Biochemist: One residue catches my eye on this target, a lysine that can offer a partner both its positive charge and its long carbon chain. The target is Ribonuclease VapC from unclassified Chloroflexota, and the sequence here may be only one domain of it.

Target sequence: MLYLDASAITKLVIDEPETAGLQDAVRGHDLVSSRVAVVEVVKAVSRANPDADPTRVLALLAFIELDAELAALAGATGDPGLRALDAIHVASALRLGPDVRSFVTYDARQSSAAHSAGLHVETPGAPRP

Starting binder, the first baseline: QALKKFSKKNKFGGPGDKEEREELLAQFFETLEELEKIAEEILELYAKRKETGKFDFDKIEELLDQMDEAEDEFDDLFDKLFN

The two are predicted to dock like this:
């Protein structure tokens, strides 16, 4: 399965330069995220392109729940400056364990935190840094 | 680095600290529910747009501002509880 954060899900909703590569990378995989991603994606899409409707893309994913134990793991996992929602994504992928083939994000701070936590990070369709 | 972590997270041990933590936990999850309720309201506007072709941009902006406020509260509660 692939874990997608809100930045990745948003690129499936809004057509951007990375979108075609991302679509190819996710094809044939089970897609998972946190329940918090619904909030983030709705906000990001509404601000960036109100003509885009996130509902069809959100229906392609399974969303894991957030409980106090997972939130505590999130607090222990990220850098001190990582926002709660970003830390929750990393912790959610860690809770799912080795069945997560890749952590897919386009956010540099999440990418760094996920890599430090031992996750395999991908940014499909992005130019090399 | 140690001084920036002069918070009471992970130091809950007494009965008063337990009650304070339980109240903060309740507020944390209530703030998440508020965020999700606002997101549902936005999604309803998308559904109405699909039916009518009209989109209430003023309402969307009001809801997005409410989301920003709730996200900041969510982040503050997270820091108090887990950071």
């Amino acid at each position: 399965m692939l874990y997608l954060d809100a930045s990745a899900i948003t690129k499936l909703v809004i057509d951007e330069p990375e979108t075609a590569g991302l679509q190819d990378a996710v094809r044939g995989h089970d897609l998972v995220s946190s329940r918090v991603a619904v909030v983030e994606v709705v906000k990001a899409v509404s601000r960036a392109n109100p003509d885009a409707d996130p509902t069809r893309v959100l229906a392609l994913l399974a969303f894991i729940e957030l409980d106090a134990e997972l939130a505590a793991l999130a607090g222990a996992t990220g850098d001190p400056g990582l926002r709660a929602l970003d830390a929750i994504h990393v912790a959610s992928a860690l809770r799912l364990g080795p069945d997560v083939r890749s952590f897919v994000t386009y956010d540099a701070r999440q990418s760094s935190a996920a890599h430090s936590a031992g996750l395999h990070v991908e940014t499909p369709g992005a130019p090399r840094p | 680095q140690a001084l920036k972590k002069f918070s009471k997270k992970n130091k809950f041990g007494g009965p008063g600290d337990k009650e304070e933590r339980e109240e903060l936990l309740a507020q944390f999850f209530e703030t998440l529910e508020e965020l999700e309720k606002i997101a549902e309201e936005i999604l309803e506007l998308y559904a109405k747009r699909k039916e009518t072709g009209k989109f209430d941009f003023d309402k969307i902006e009001e809801l997005l501002d409410q989301m920003d406020e709730a996200e900041d509260e969510f982040d503050d509660l997270f820091d108090k509880l887990f950071n």

Structural biologist: That lysine is the target's K43. In the modelled complex, the binder's L64 and M67 pack on it, while the binder's D68 and E71 form salt bridges with it. The binder's helix 2 runs from target residues L66 and A71, past R35, V39 and V42, to the loop from P50 to P54. Its helix 3 places F74, F78 and F82 near target residues A71 to I88. Both the structures and the verdicts here are computed, by a model that scores predicted interfaces; none of it is measured.

Biochemist: The first candidate has two edits: F to Q at position 29 on helix 2, and D to G at position 72 on helix 3. Favourable or unfavourable for binding?

Structural biologist: Unfavourable, by prediction, so the baseline stays. F29 packs on the target's L66, D67 and A68; Q29 makes no steady contact. D72 has a salt bridge with the target's R83, which glycine, having no side chain, cannot make. Losing an aromatic ring from a greasy patch probably hurts, but the two edits aren't separated.

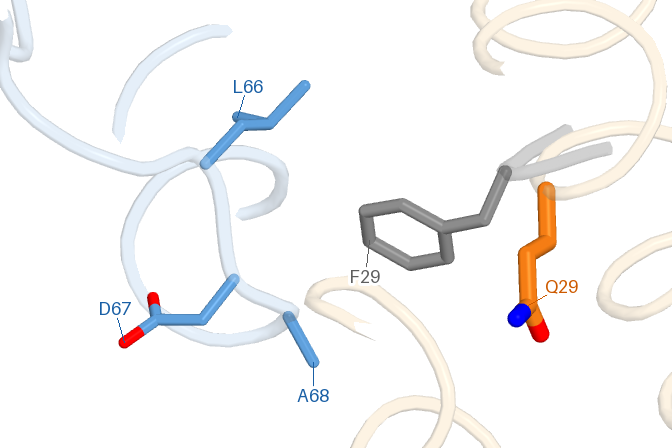
Close-up of F to Q at position 29, with the old side chain gray, the new one orange, and the target's L66, D67 and A68 blue. Each close-up shows one of several predicted models, with close polar atoms joined by dashes; the text goes by what most predictions agree on, which may be fewer bonds.

Biochemist: Next, Y to F at position 46, near the end of helix 2, and F to L at position 57, at the start of helix 3. Tighter, looser or the same?

Structural biologist: About the same, as predicted, and the baseline is kept. Y46 hydrogen-bonds to the target's S46 and to the backbone of A52, and packs on P50, D53 and P54. F46 keeps only the packing on D53 and P54. L57 still packs on the target's P50, as F57 does. The binder's R49 picks up hydrogen bonds to the backbone of D51 and A52, which may offset the lost hydroxyl.

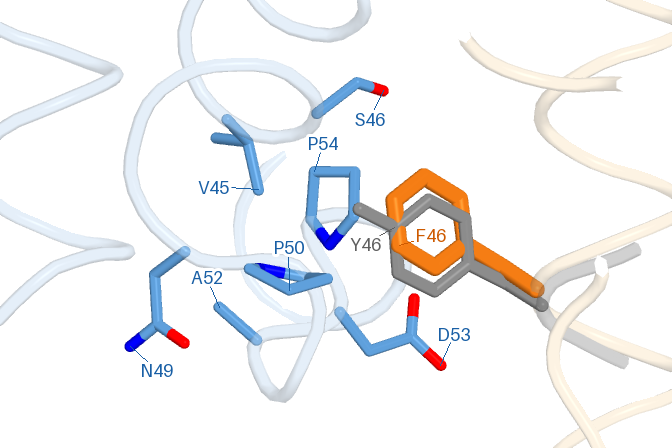
Close-up of Y to F at position 46, with the target's V45, S46, N49, P50, A52, D53 and P54.

Biochemist: Now G to Y at position 13, in a loop, and D to Q at position 75 on helix 3. Would you call the result a stronger or weaker binder?

Structural biologist: Stronger, the model predicts, and both edits carry forward into the baseline. Position 13 makes no steady target contact before or after. D75 packs on the target's R83 and hydrogen-bonds to the backbone of A84; Q75 keeps that hydrogen bond and packs on A84 instead. The D72 salt bridge with R83 disappears, yet the candidate still gains. The contacts don't fully explain why, and the credit can't be divided.

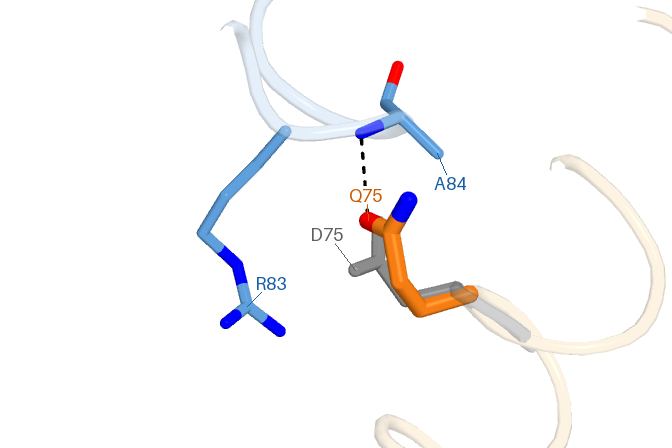
Close-up of D to Q at position 75, with the target's R83 and A84.

Biochemist: Four edits on the new baseline: E to R at 33, E to L at 36 and K to R at 50, all on helix 2, plus F to R at 57 on helix 3. Is this set favourable?

Structural biologist: Favourable, by prediction, and all four join the baseline. E36 has a salt bridge with the target's R35; L36 gives that up and packs on R35 and V39. K50 has no steady contact, whereas R50 forms a salt bridge with the target's D53 and both packs on and hydrogen-bonds to T55. R33 touches nothing steadily, and R57 loses the packing on P50. The likeliest reason is the new pairing of opposite charges at D53, together with greasy contact at V39, but no single edit is isolated.

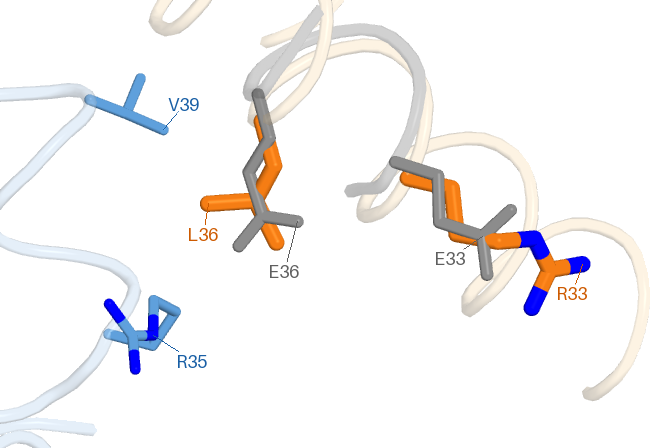
Close-up of E to L at position 36 and E to R at position 33, with the target's R35 and V39.

Biochemist: Then P to A at 15 in a loop, R to K at 49 on helix 2, and E to Q at 71 and F to Y at 82 on helix 3. What is the verdict?

Structural biologist: Same binding, as far as the model can tell, so the baseline stands. R49 packs on the target's D51 and hydrogen-bonds to the backbone of P50, D51 and A52; K49 has a salt bridge with D51 instead. Q71 trades the salt bridge with the target's K43 for a hydrogen bond, and packs on L85. Y82 keeps the ring on A71 and A72 and adds G75. Position 15 has no steady contact either way. Each contacting replacement keeps some of the original chemistry, which probably explains the tie.

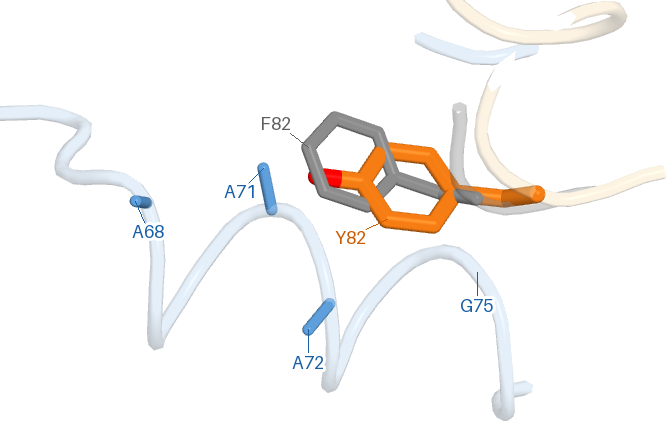
Close-up of F to Y at position 82, with the target's A68, A71, A72 and G75.

Biochemist: K to A at position 9 on helix 1, with F to M at position 55 in the loop between helices 2 and 3. Stronger or weaker?

Structural biologist: Neither; the prediction is comparable to before, and the baseline is unchanged. Position 9 makes no steady contact with either residue. F55 only grazes the target's P50, and so does M55. With so little contact at stake, a neutral result is unsurprising.

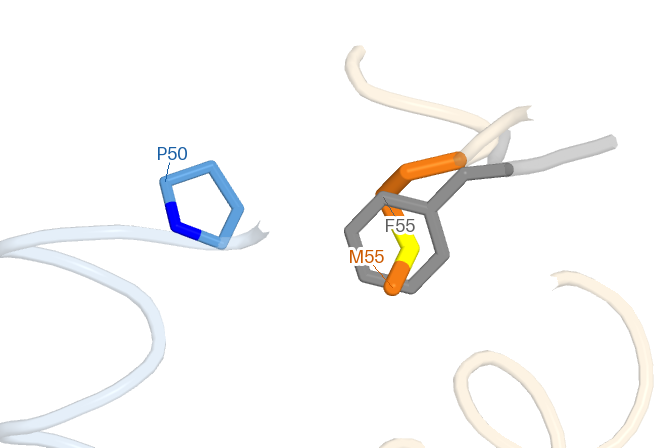
Close-up of F to M at position 55, with the target's P50.

Biochemist: Two helix 2 edits: L to F at position 35 and R to Y at position 49. Favourable or not?

Structural biologist: Unfavourable in the predictions, and the baseline stays. F35 still packs on the target's V39 and also reaches L85. Y49 is the visible loss: R49's backbone hydrogen bonds to P50, D51 and A52 go, leaving a slight touch on D51. Tyrosine has no positive charge to offer that acidic residue, a plausible cause, though the larger ring at 35 could contribute.

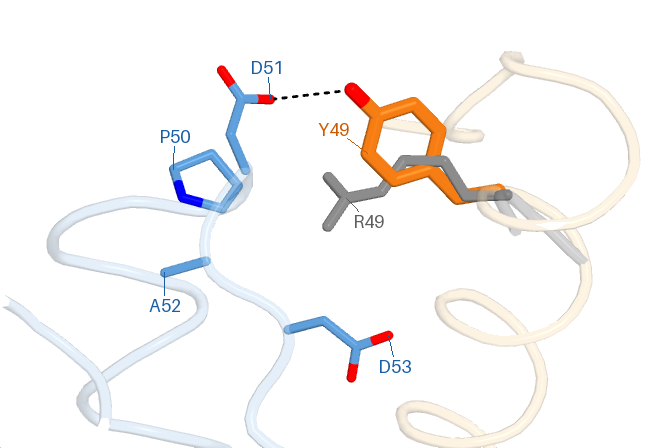
Close-up of R to Y at position 49, with the target's P50, D51, A52 and D53.

Biochemist: K to H at 5 on helix 1, L to A at 35 on helix 2, and I to V at 60 and F to I at 78 on helix 3. Tighter, looser or the same?

Structural biologist: Much looser, by prediction, so none is kept. F78 packs on the target's A74, G75 and A84, while I78 keeps only A84. A35 still packs on V39, but with a far smaller side chain. V60 grazes the target's S46 just as I60 does, and position 5 has no steady contact. The binder's F74 also loses L66 and A84. Shrinking two greasy side chains at once is the probable problem; which matters more is unresolved.

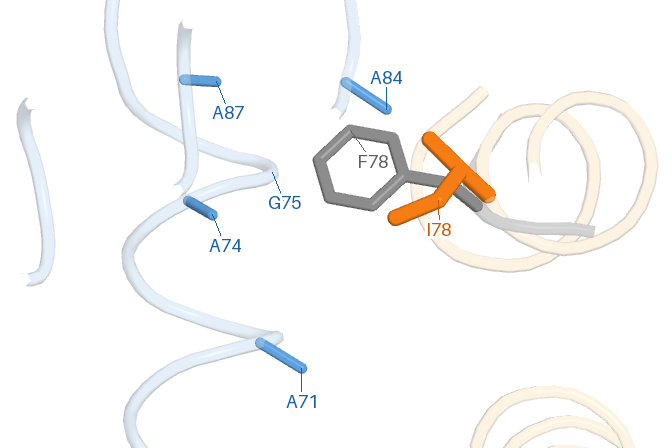
Close-up of F to I at position 78, with the target's A71, A74, G75, A84 and A87.

Biochemist: I to L at position 42 on helix 2, with F to H at position 78 on helix 3. Would this bind more strongly or more weakly?

Structural biologist: Neither; it is modelled as about equal, and the baseline remains. L42 packs on the target's V42 as I42 does, the two being similar in size and greasiness. H78 retains A84 but loses A74 and G75. Elsewhere, R57 gains a salt bridge with the target's D51 and F82 packs on G75, which may compensate.

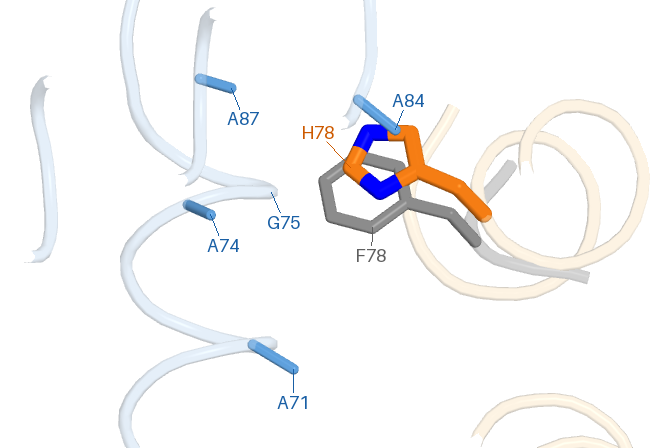
Close-up of F to H at position 78, with the target's A71, A74, G75, A84 and A87.

Biochemist: F to Y at 29, L to Q at 36 and I to A at 42, all on helix 2, with F to M at 78 on helix 3. Is that favourable for binding?

Structural biologist: Unfavourable, the model predicts, and the baseline is untouched. Y29 packs on the target's D67 and hydrogen-bonds to the backbone of A68, but loses its packing on L66. Q36 keeps R35 and loses V39. A42 hardly reaches V42. M78 packs on A71 and A84, without A74 or G75. The shared theme is less greasy contact, probably the cause, with no one edit to blame.

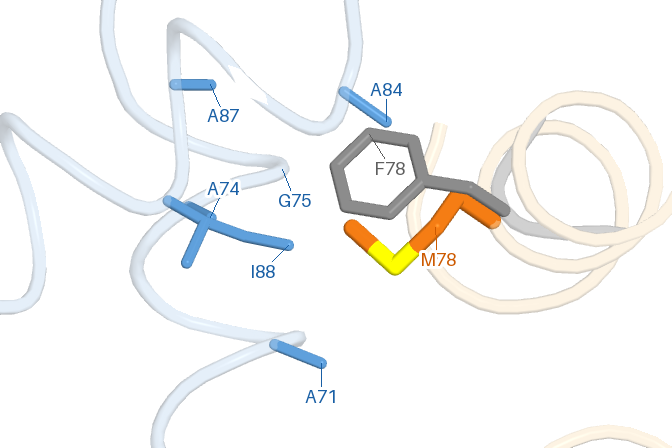
Close-up of F to M at position 78, with the target's A71, A74, G75, A84, A87 and I88.

Biochemist: F to M at position 28 and R to Q at position 49, both on helix 2. Your verdict?

Structural biologist: Same binding, by prediction, and the baseline holds. M28 only brushes the target's L66 and A71, where F28 packs firmly. Q49 only brushes P50 and D51, losing R49's backbone hydrogen bonds. The binder's Y46 gains packing on P50 and hydrogen bonds to the backbone of P50 and A52, perhaps making up the difference.

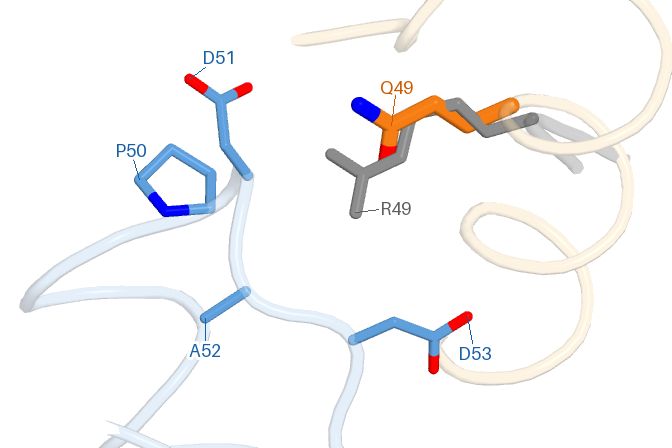
Close-up of R to Q at position 49, with the target's P50, D51, A52 and D53.

Biochemist: On helix 3, L to Y at position 64, together with F to H at position 78 again. Stronger or weaker?

Structural biologist: Far weaker, in the predictions, so the baseline stays. L64 packs on the target's K43, S46 and R47; Y64 keeps K43 and R47 but not S46. H78 packs on A71, A74 and A84 and hydrogen-bonds to the backbone of A71. Since H78 came out neutral alongside L42, suspicion falls on the bulkier, more polar Y64, though the pair could also clash with each other's needs.

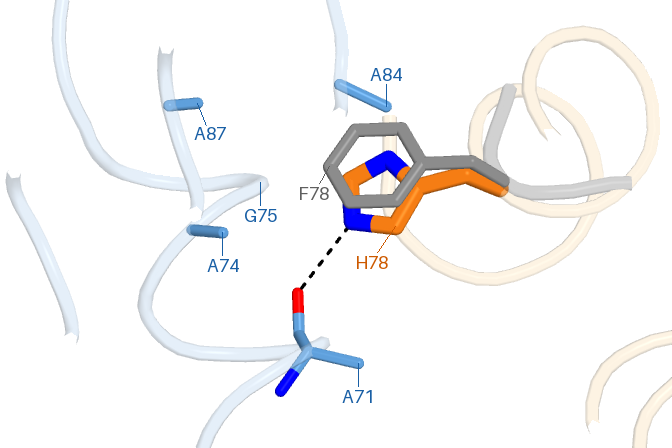
Close-up of F to H at position 78, with the target's A71, A74, G75, A84 and A87.

Biochemist: L to V at position 36 on helix 2, and F to Y at position 74 on helix 3. Favourable or unfavourable?

Structural biologist: Unfavourable, as computed, and neither is kept. V36 packs on the target's R35 but no longer on V39, plausibly because it is shorter than leucine. Y74 still packs on A84, L85 and I88 but loses L66. Both positions give up greasy contact, so the blame can't be assigned.

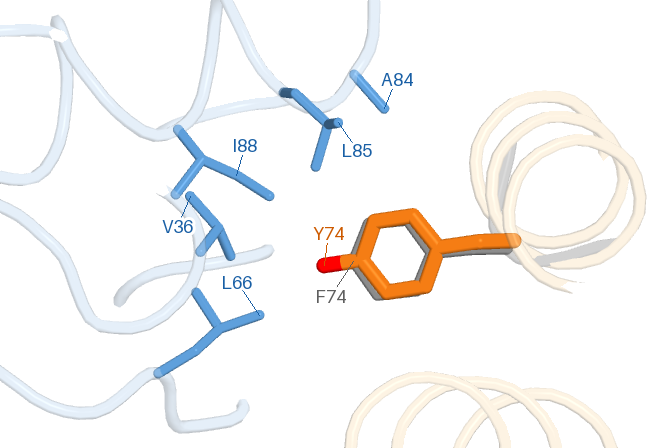
Close-up of F to Y at position 74, with the target's V36, L66, A84, L85 and I88.

Biochemist: F to Y at 29 and A to E at 39 on helix 2, I to L at 60 on helix 3, and N to F at 83 at the tail. Tighter, looser or the same?

Structural biologist: Looser, by prediction, with the baseline retained. That is puzzling, because many contacts grow. Y29 keeps L66, D67 and A68 and adds hydrogen bonds to their backbone. E39 forms a salt bridge with the target's R35 and packs on V38, V39 and V42. L60 packs on S46. F83 packs on G78, D79 and P80, but N83's hydrogen bond to the backbone of P80 goes. L36 also loses V39, and F28 loses A71. The contacts alone don't settle the cause.

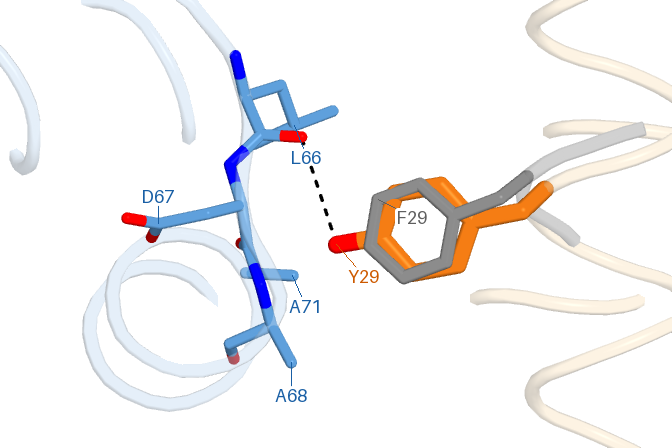
Close-up of F to Y at position 29, with the target's L66, D67, A68 and A71.

Biochemist: K to F at 5 on helix 1, L to M at 25 on helix 2, and D to K at 58 and F to W at 78 on helix 3. A stronger or weaker binder?

Structural biologist: Neither; it is predicted to be comparable, and the baseline stays. W78 keeps A74, G75 and A84 and extends to the target's A87 and I88. Against that, F28 loses A71, F74 loses L66 and Q75 loses its packing on A84. M25 gives up a faint touch on A68, and positions 5 and 58 have no steady contact. The larger ring's gains may simply be cancelled nearby.

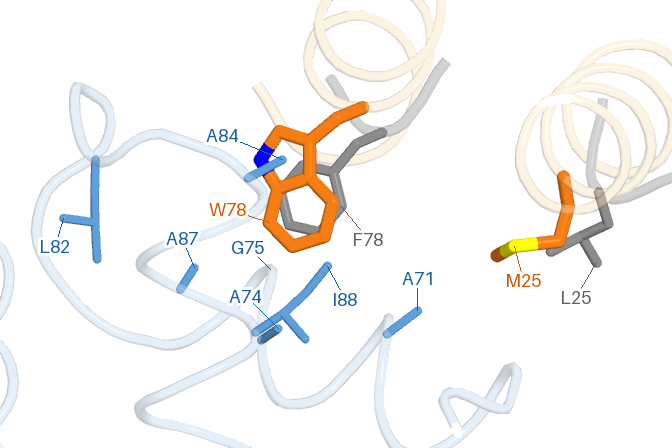
Close-up of F to W at position 78 and L to M at position 25, with the target's A71, A74, G75, L82, A84, A87 and I88.

Biochemist: K to F at position 5 on helix 1, with R to K at position 49 on helix 2. Favourable, unfavourable or neutral?

Structural biologist: Neutral, by prediction, so the baseline is unchanged. F5 makes no steady contact, like K5. K49 swaps R49's backbone hydrogen bonds for a salt bridge with the target's D51. Keeping the positive charge near that acid probably keeps the balance.

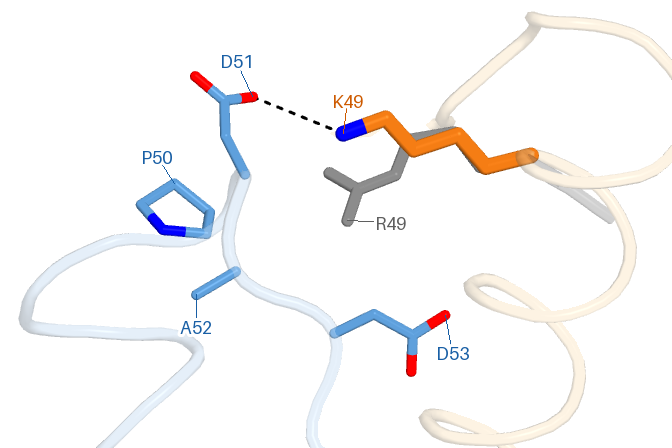
Close-up of R to K at position 49, with the target's P50, D51, A52 and D53.

Biochemist: Which design stands as the overall best?

Structural biologist: The baseline carrying Y13, R33, L36, R50, R57 and Q75. It is predicted to bind better than the start, with a confidently modelled interface, though whether it truly binds is unknown.

Final binder: QALKKFSKKNKFYGPGDKEEREELLAQFFETLRELLKIAEEILELYAKRRETGKFDRDKIEELLDQMDEAEDEFQDLFDKLFN

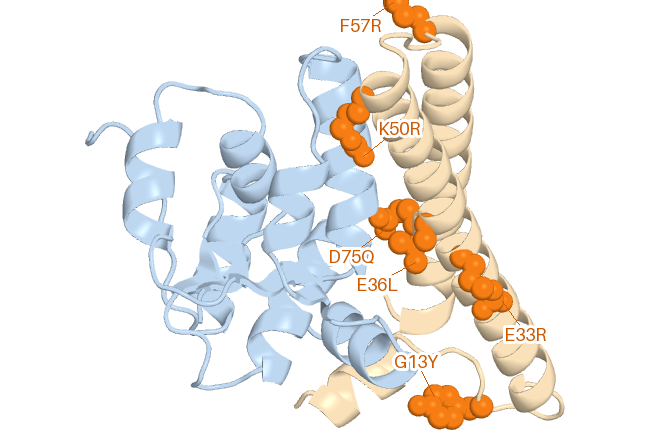
The whole final complex, target pale blue and binder pale orange, with side chains that differ from the start shown as orange spheres.

Biochemist: So what does this target want from a binder?

Structural biologist: The predictions favor a greasy helix 2 face. Phenylalanine at 29 suits L66, D67 and A68: glutamine and tyrosine there appear only in weaker candidates, always with other edits. Leucine at 36 suits R35 and V39, and at 35 it suits V39; the alternatives tried on this baseline fared worse, again in company. Position 42 accepts isoleucine or leucine, while alanine is doubtful.

Biochemist: And helix 3?

Structural biologist: Keep leucine at 64 beside K43, S46 and R47, and phenylalanine at 74 against L66, A84, L85 and I88. Position 78 prefers a broad ring: tryptophan holds level, histidine gives mixed results, and isoleucine and methionine sit in weaker candidates. Acids at 68 and 71 match K43, although glutamine at 71 is tolerated.

Biochemist: The acidic loop?

Structural biologist: Offer it positive charge. Arginine at 50 can meet D53 and T55, and 49 takes arginine or lysine, with glutamine also tolerated; tyrosine is a risk. Above all, avoid trimming or polarizing several greasy contacts at once. And don't simply count contacts, since a candidate that gained many was still predicted to be weaker.